# Shaping a minibinder against BsaA

The starting design is a helical minibinder of 70 residues that rests mainly with its first and third helices against the target, the glutathione peroxidase homolog BsaA.

Target sequence: MSIYHMKVRTITGKDMTLQPFAGKVLMIVNTASKCGFTSQLKQLQELYDTYQQEGLEILGFPCNQFMNQEPGEEADIQEFCETNYGVTFPMFSKVDVNGKNAHPLFVYLTEHAKGMLGTKAIKWNFTKFIVDRNGEIVGRYSPNTNPKELEDDIVKLLEQ

Starting design: QTLLERSDEMFDYVLEVMNEEGLDAGARLFERVLRERPELVRPESAFLQEVLRVLRQRGQTAAVEAYENR

A model of the two together, with the target as the first chain:
């Protein structure tokens, strides 16, 4: 199945597929509000501000699986991201990314990125996947890769 | 390979141990690294700082104090 048929739920509780994002370059990130990497939301927003009109989309998925660093409800998470980091890119309902209850999107991402530089399992908050305009997963990056470091890769993909 | 890169690799592994074997196992490994591999304890490592953040959040006072008093 294509990534665009994946069903997701927005942070406000609306069901949708990824079909509206077809043709865009996607950065898909598992997030947390109580993590040492949470300041990356600022760099993600800066990339979004710069490249949204050129076809960049950023999809944030809150996840509580790593030391309970995202314990709050969706409304609290949404308020935190907006108030502290000015987030305007799409945020989604909290998901699991590993284990038997992992969201199908993250199962798909880990299966299709397995040869890139990491294990299949997602290891921590702020793991980043990049999807090209054709829906292919072309990159997977660990939490210590700051979003700004990916700018040149994003620009190249946007020019395709 | 730089000492910062090796520090990041070590503390990425400490986080992995926390997730797979539990907080206490990760804290014990952290304290062992402080004693046996002090050259890898680089404050600029993002993964070291995340280990410390988890230890503080979860009340692992002894492990945090071991770091602060090293």
């Amino acid at each position: 199945m294509s990534i665009y048929h994946m069903k997701v739920r927005t942070i406000t509780g609306k069901d949708m597929t990824l079909q509206p994002f077809a043709g865009k370059v996607l950065m898909i990130v598992n997030t947390a509000s109580k993590c040492g990497f949470t300041s990356q939301l600022k760099q993600l927003q800066e990339l979004y501000d710069t490249y949204q009109q050129e076809g960049l989309e950023i999809l944030g998925f809150p996840c509580n699986q790593f030391m309970n660093q995202e314990p709050g409800e969706e409304a609290d998470i949404q308020e935190f991201c907006e108030t502290n980091y000015g987030v305007t890119f799409p945020m989604f309902s909290k998901v699991d990314v590993n284990g038997k209850n992992a969201h199908p999107l993250f199962v798909y991402l880990t299966e299709h990125a397995k040869g890139m530089l990491g294990t299949k399992a997602i290891k921590w908050n702020f793991t980043k996947f990049i999807v090209d305009r054709n829906g292919e997963i072309v990159g997977r990056y660990s939490p210590n890769t700051n979003p700004k470091e990916l700018e040149d890769d994003i620009v190249k993909l946007l020019e395709q | 390979q730089t000492l910062l890169e090796r520090s990041d690799e070590m503390f990425d592994y400490v986080l992995e141990v926390m997730n797979e074997e539990g907080l206490d196992a990760g804290a014990r490994l952290f304290e062992r690294v402080l004693r046996e591999r002090p050259e890898l304890v680089r404050p600029e490592s993002a993964f070291l700082q995340e280990v410390l953040r988890v230890l503080r959040q979860r009340g692992q006072t002894a492990a945090v104090e071991a770091y602060e008093n090293r």

The site consists mostly of loops. Binder helix 1 lies along target K123 and W124, while helix 3 runs from target P143 and N144 past F37 and W124 toward K34, M67 and Q69. Nothing here is measured in a lab: both structures and outcomes are computed predictions. Each round alters the best design so far, called the parent.

## Round 1: N19->V/E50->S

Binder N19 hydrogen-bonds to the target's K123 backbone and touches W124. Binder E50 lies against target F37 and W124 and hydrogen-bonds to Q69, W124 and the G36 backbone. What does N19->V/E50->S do?

Result: The variant is predicted to bind far worse and cannot be placed reliably. Valine's side chain makes no hydrogen bonds, and serine probably lacks glutamate's reach, so either could be responsible.

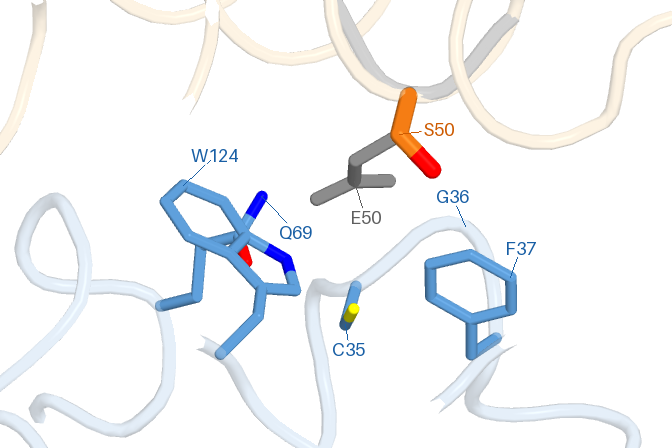
E50->S overlaid on the parent's pose, with the old side chain gray, the new one orange and target residues, including G36, Q69 and W124, blue. Dashes in these pictures mark polar contacts in a single prediction; the description keeps to bonds found in a majority of the models.

## Round 2: A46->Y/V54->M

On binder helix 3, A46 rests on target F37, and V54 sits against target M67 and W124. How do the larger side chains of A46->Y/V54->M fare?

Result: The pair is predicted to weaken binding greatly, leaving the binder's position uncertain. Extra bulk at either site may hold the helix away from the target.

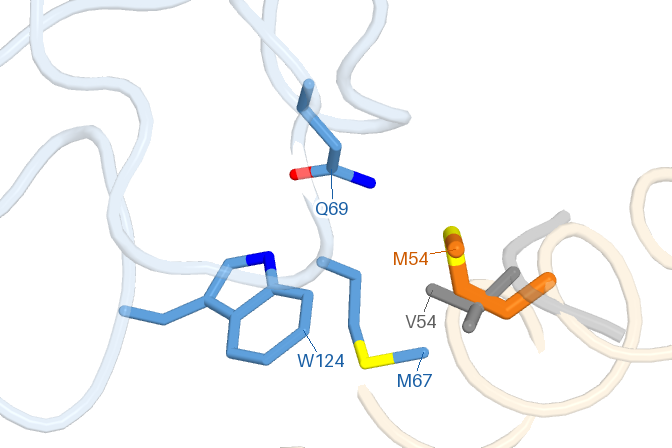
V54->M beside target M67, Q69 and W124.

## Round 3: E50->K/R58->V

Binder E50 hydrogen-bonds to target G36, Q69 and W124, whereas R58, farther along helix 3, only grazes target M67. What follows from E50->K/R58->V?

Result: Predicted binding is much worse, with no dependable arrangement. Lysine is the likelier cause, since it reverses the charge and cannot accept hydrogen bonds as glutamate does.

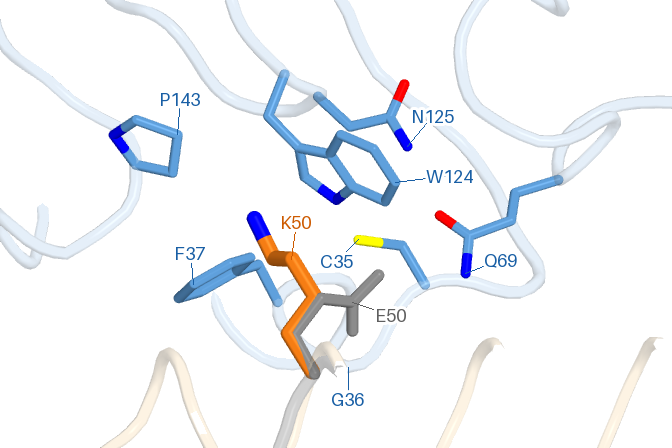
E50->K laid onto the parent's pose, near target G36, F37, Q69 and W124.

## Round 4: V54->W

Binder V54 offers a compact hydrophobic surface to target M67 and W124. What happens when V54->W puts an aromatic side chain there?

Result: This substitution alone is predicted to weaken binding sharply, and no trustworthy pose emerges. Tryptophan is also hydrophobic, so the trouble is probably its size.

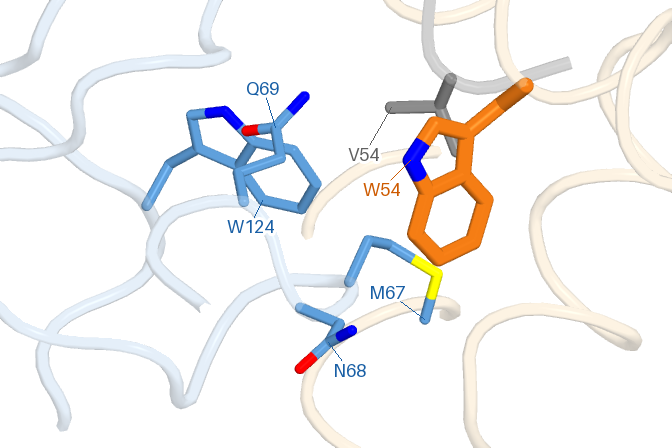
V54->W superimposed on the parent's pose, with target M67, Q69 and W124.

## Round 5: D8->E/L15->F

On binder helix 1, D8 scarcely reaches target N144, and L15 leans on target W124. How does D8->E/L15->F compare?

Result: It is predicted to bind better and becomes the parent. E8 hydrogen-bonds to N144, plausibly thanks to its extra length, while F15 keeps the W124 contact. Binder D12 and E16 settle against target K123, and binder N19 shifts from target W124 to F66, although binder Q57 loses its hydrogen bonds. Neither substitution can be credited separately.

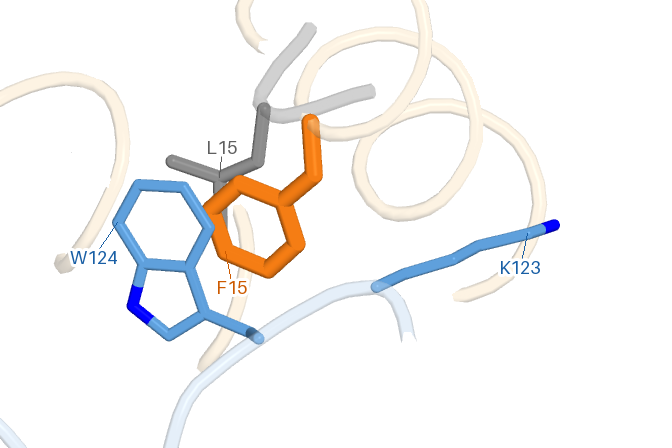
L15->F next to target K123 and W124.

## Round 6: F15->R/R53->W

Binder F15 touches target W124. On helix 3, R53 covers target C35 and G36 and hydrogen-bonds to the K34 backbone. What comes of F15->R/R53->W?

Result: The design is predicted to bind much worse. R15 contacts target K123 and W124 and bonds to the K123 backbone, which binder N19 releases. W53 lies along the K34 loop without the hydrogen bond. A charge against W124 or bulk against the loop may be costly.

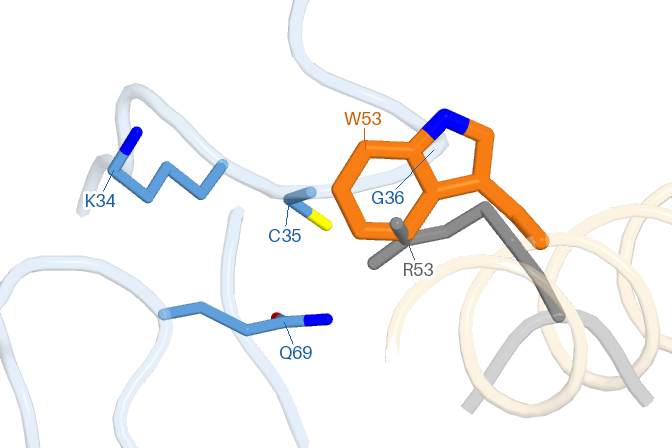
R53->W alongside target K34, C35 and G36.

## Round 7: R53->H

Binder R53 meets the target loop from K34 to G36 with a long, positively charged side chain. What does R53->H do on its own?

Result: Histidine is predicted to strengthen binding and is carried forward. It keeps the K34 backbone bond and the contacts with C35 and G36, while binder Q57 regains its own bond to that backbone. A compact, mostly neutral ring may fit more comfortably beside the target's lysine.

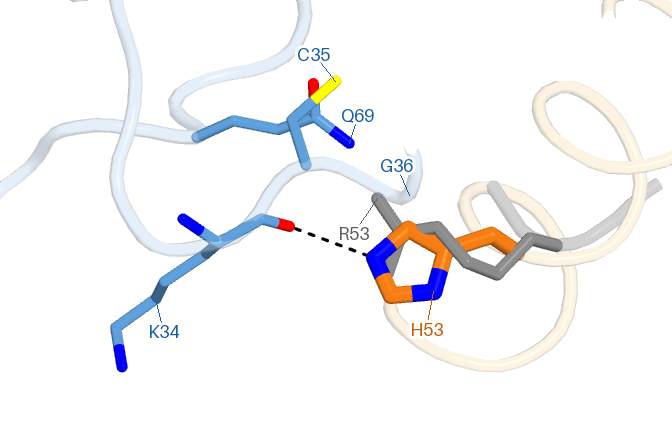
R53->H with target K34, C35, G36 and Q69.

## Round 8: V54->I/Q57->N

Binder V54 touches target M67 and W124, and binder Q57 hydrogen-bonds to target Q69 and the K34 backbone. V54->I/Q57->N adds a carbon to one and removes one from the other. What is the effect?

Result: The variant is predicted to bind far worse, and its placement is unresolved. Isoleucine may crowd its neighbors, or asparagine may fall short of its partners.

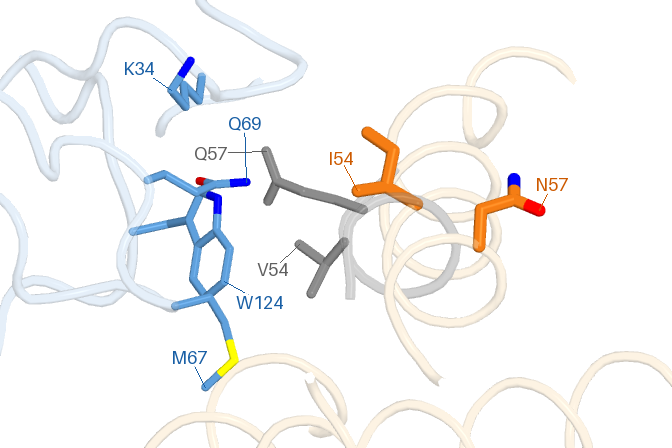
V54->I/Q57->N overlaid on the parent's pose, near target K34, M67, Q69 and W124.

## Round 9: L23->Y/E50->K

L23, on binder helix 2, rests against target M67, while binder E50 bonds to target G36, Q69 and W124. Where does L23->Y/E50->K lead?

Result: Predicted binding falls steeply, with no reliable pose. Lysine at position 50 is shared with round 3 and is again suspect, so tyrosine's own effect stays unknown.

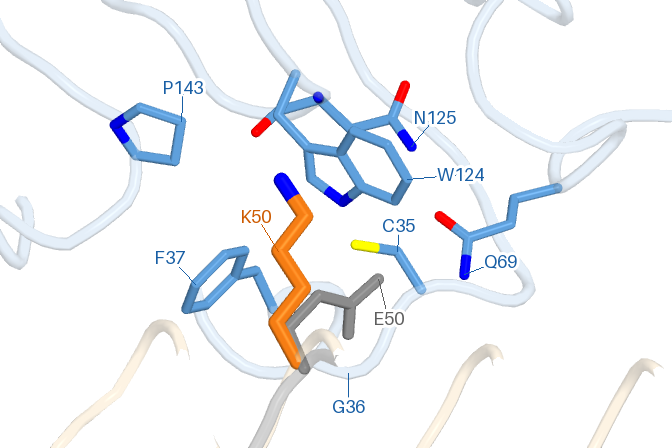
E50->K set onto the parent's pose, among target G36, F37, Q69 and W124.

## Round 10: E8->D/M18->Q

On binder helix 1, E8 touches and hydrogen-bonds to target N144, and M18 lies against target M67. How does E8->D/M18->Q turn out?

Result: Together they are predicted to weaken binding greatly, and the binder has no clear placement. Aspartate shortens the reach toward N144 and glutamine makes a hydrophobic contact polar; either might explain it.

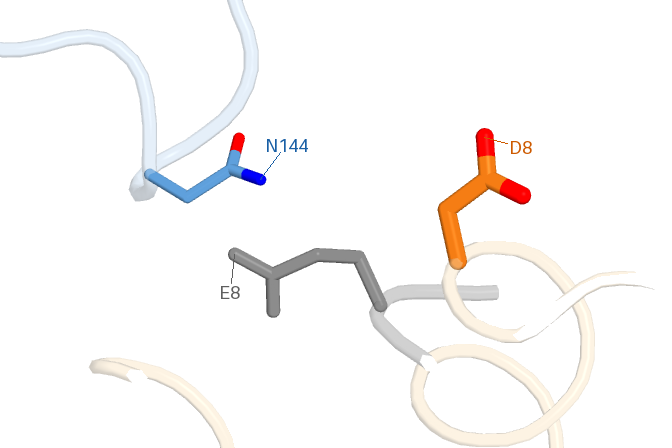
E8->D laid onto the parent's pose, opposite target N144.

## Round 11: D12->E/H53->I

Binder D12, on helix 1, forms a salt bridge with target K123. Binder H53 bonds to the target's K34 backbone and covers C35 and G36. What should we expect of D12->E/H53->I?

Result: Predicted binding is about the same, and the parent stays. E12 touches K123 without the salt bridge, I53 only brushes target G36 and Q69, and binder E16 gains contact with K123. The lost interactions may be dispensable, or opposing effects may cancel.

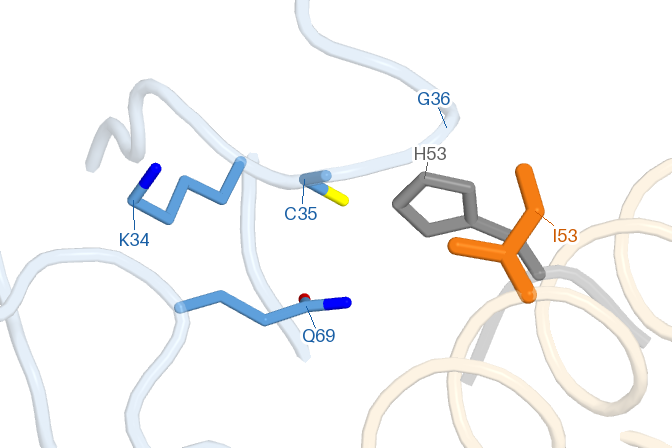
H53->I near target K34, C35, G36 and Q69.

## Round 12: E8->D/F47->V

Binder E8 bonds to target N144, and F47, on binder helix 3, spans target F37, P143 and N144. What happens when E8->D/F47->V shrinks both?

Result: This variant is predicted to bind much worse. D8 still hydrogen-bonds to N144, but V47 reaches only N144, and binder D12 loses its salt bridge. Uncovering the hydrophobic F37 and P143 is a likely cause, though aspartate may contribute.

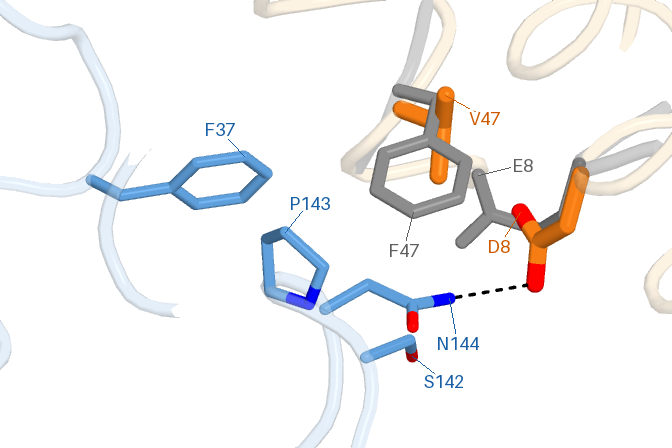
E8->D/F47->V with target F37, P143 and N144.

## Round 13: D12->Q/L23->M

Binder D12 pairs with the charge of target K123, and binder L23 touches target M67. What does D12->Q/L23->M bring?

Result: The combination is predicted to weaken binding sharply. Q12 hardly meets K123, while M23 stays on M67. Binder N19 loses its contact with target F66 and its bond to the K123 backbone. Helix 1 may have shifted, but the contacts do not clearly explain so large a drop.

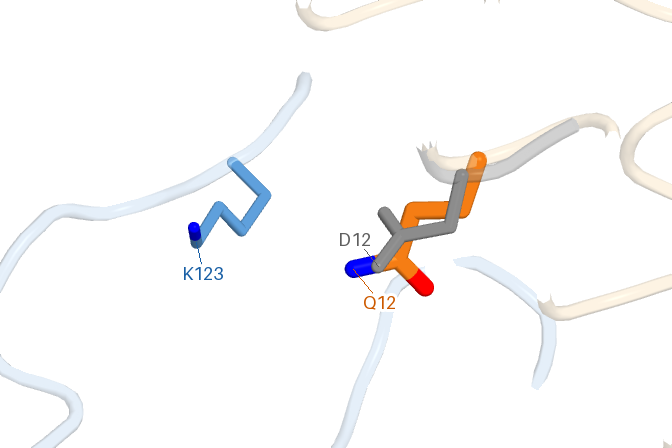
D12->Q beside target K123.

## Round 14: E50->R

Binder E50 nestles against target F37 and W124, hydrogen-bonding to G36, Q69 and W124. How does the site respond to E50->R alone?

Result: The design is predicted to bind far worse and finds no convincing pose. Here the loss belongs to position 50. With the serine and lysine variants, it suggests that the target's hydrogen-bond donors need an acceptor with glutamate's reach.

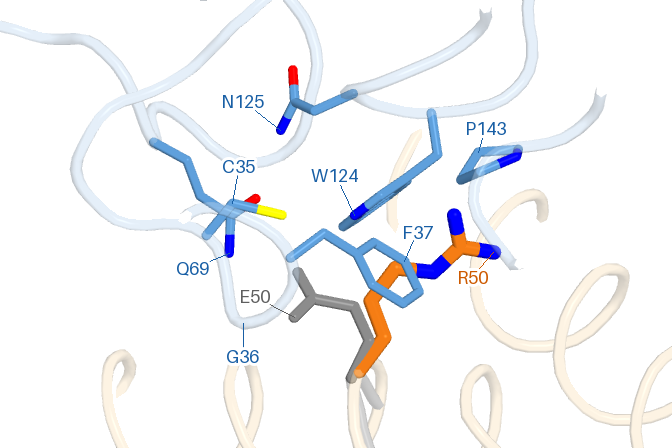
E50->R superimposed on the parent's pose, with target G36, F37, Q69 and W124.

## Round 15: F15->Y/F47->E

Binder F15 lies on target W124, and binder F47 on target F37, P143 and N144. What if F15->Y/F47->E makes both more polar?

Result: Binding is predicted to be much weaker, with the arrangement left uncertain. A carboxylate probably suits F37 and P143 poorly, consistent with round 12, although tyrosine's hydroxyl may also matter.

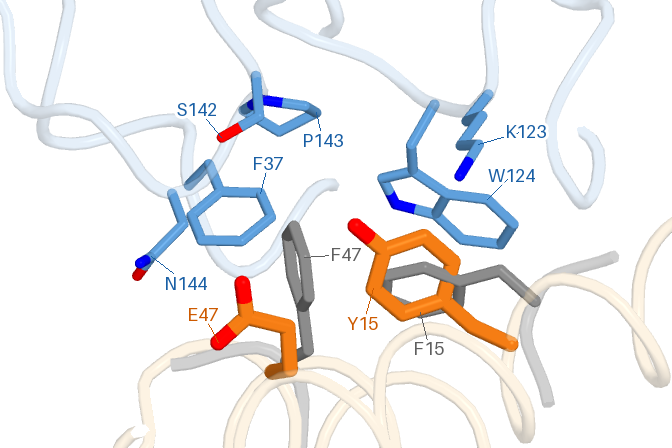
F15->Y/F47->E near target F37, W124, P143 and N144.

## Round 16: D12->L/F15->L

On binder helix 1, D12 makes its salt bridge to target K123, and F15 contacts target W124. How does D12->L/F15->L, with leucine at both sites, fare?

Result: It is predicted to bind far better and becomes the parent. L12 rests on K123 and L15 on W124. Binder E16 gains contact with K123, binder N19 trades its bond to the K123 backbone for bonds to the backbone of target Q65 and M67, and binder V54 leaves W124. Leucine may suit lysine's hydrocarbon stem while E16 pairs with its charge, but restoring L15 could also contribute.

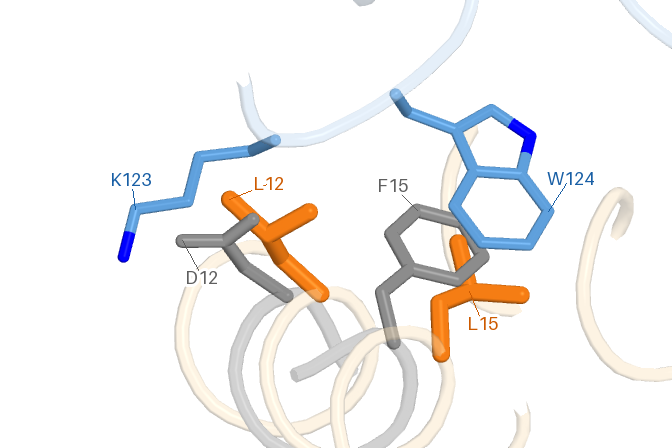
D12->L/F15->L against target K123 and W124.

## Round 17: E8->R/E50->R

Binder E8 hydrogen-bonds to target N144, and binder E50 to target G36, Q69 and W124. What follows when E8->R/E50->R reverses both charges?

Result: The pair is predicted to weaken binding greatly, and the binder cannot be positioned with confidence. E50->R does this alone in round 14, so little can be inferred about R8.

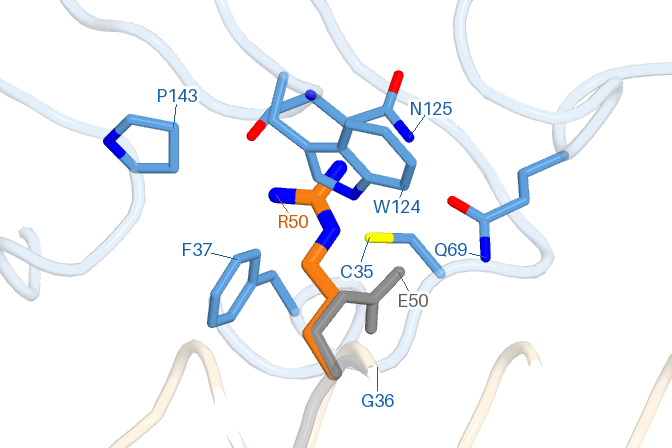
E50->R overlaid on the parent's pose, near target G36, F37, Q69 and W124.

## What the target wants

The best design comes from round 16 and is predicted to bind far better than the start, with a confidently modelled interface. It carries D8->E/D12->L/R53->H, with position 15 back at leucine.

Final design: QTLLERSEEMFLYVLEVMNEEGLDAGARLFERVLRERPELVRPESAFLQEVLHVLRQRGQTAAVEAYENR

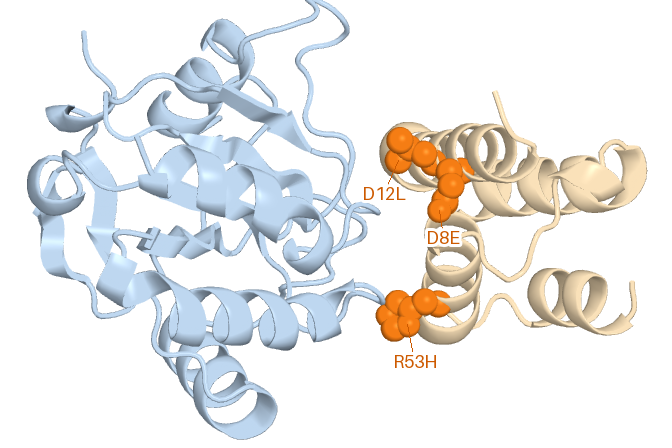
The final complex, with the target pale blue, the binder pale orange and the side chains of D8->E/D12->L/R53->H as orange spheres.

On binder helix 3, the predictions favor glutamate at 50 to hydrogen-bond with target G36, Q69 and W124, a small valine at 54 against target M67, and histidine over arginine at 53 beside the target's K34 loop. Single substitutions support each of these choices.

The remaining preferences rest on paired substitutions and are less certain. They are phenylalanine at binder position 47 over target F37 and P143, glutamine at 57 reaching target K34 and Q69, glutamate at 8 toward target N144, and leucines at 12 and 15 against target K123 and W124. Binder E16 adds a salt bridge to K123, and binder N19 bonds to the target's backbone.

The predictions argue most clearly against a positive charge at binder position 50 and bulk at 54, and more tentatively against a small or charged side chain at 47.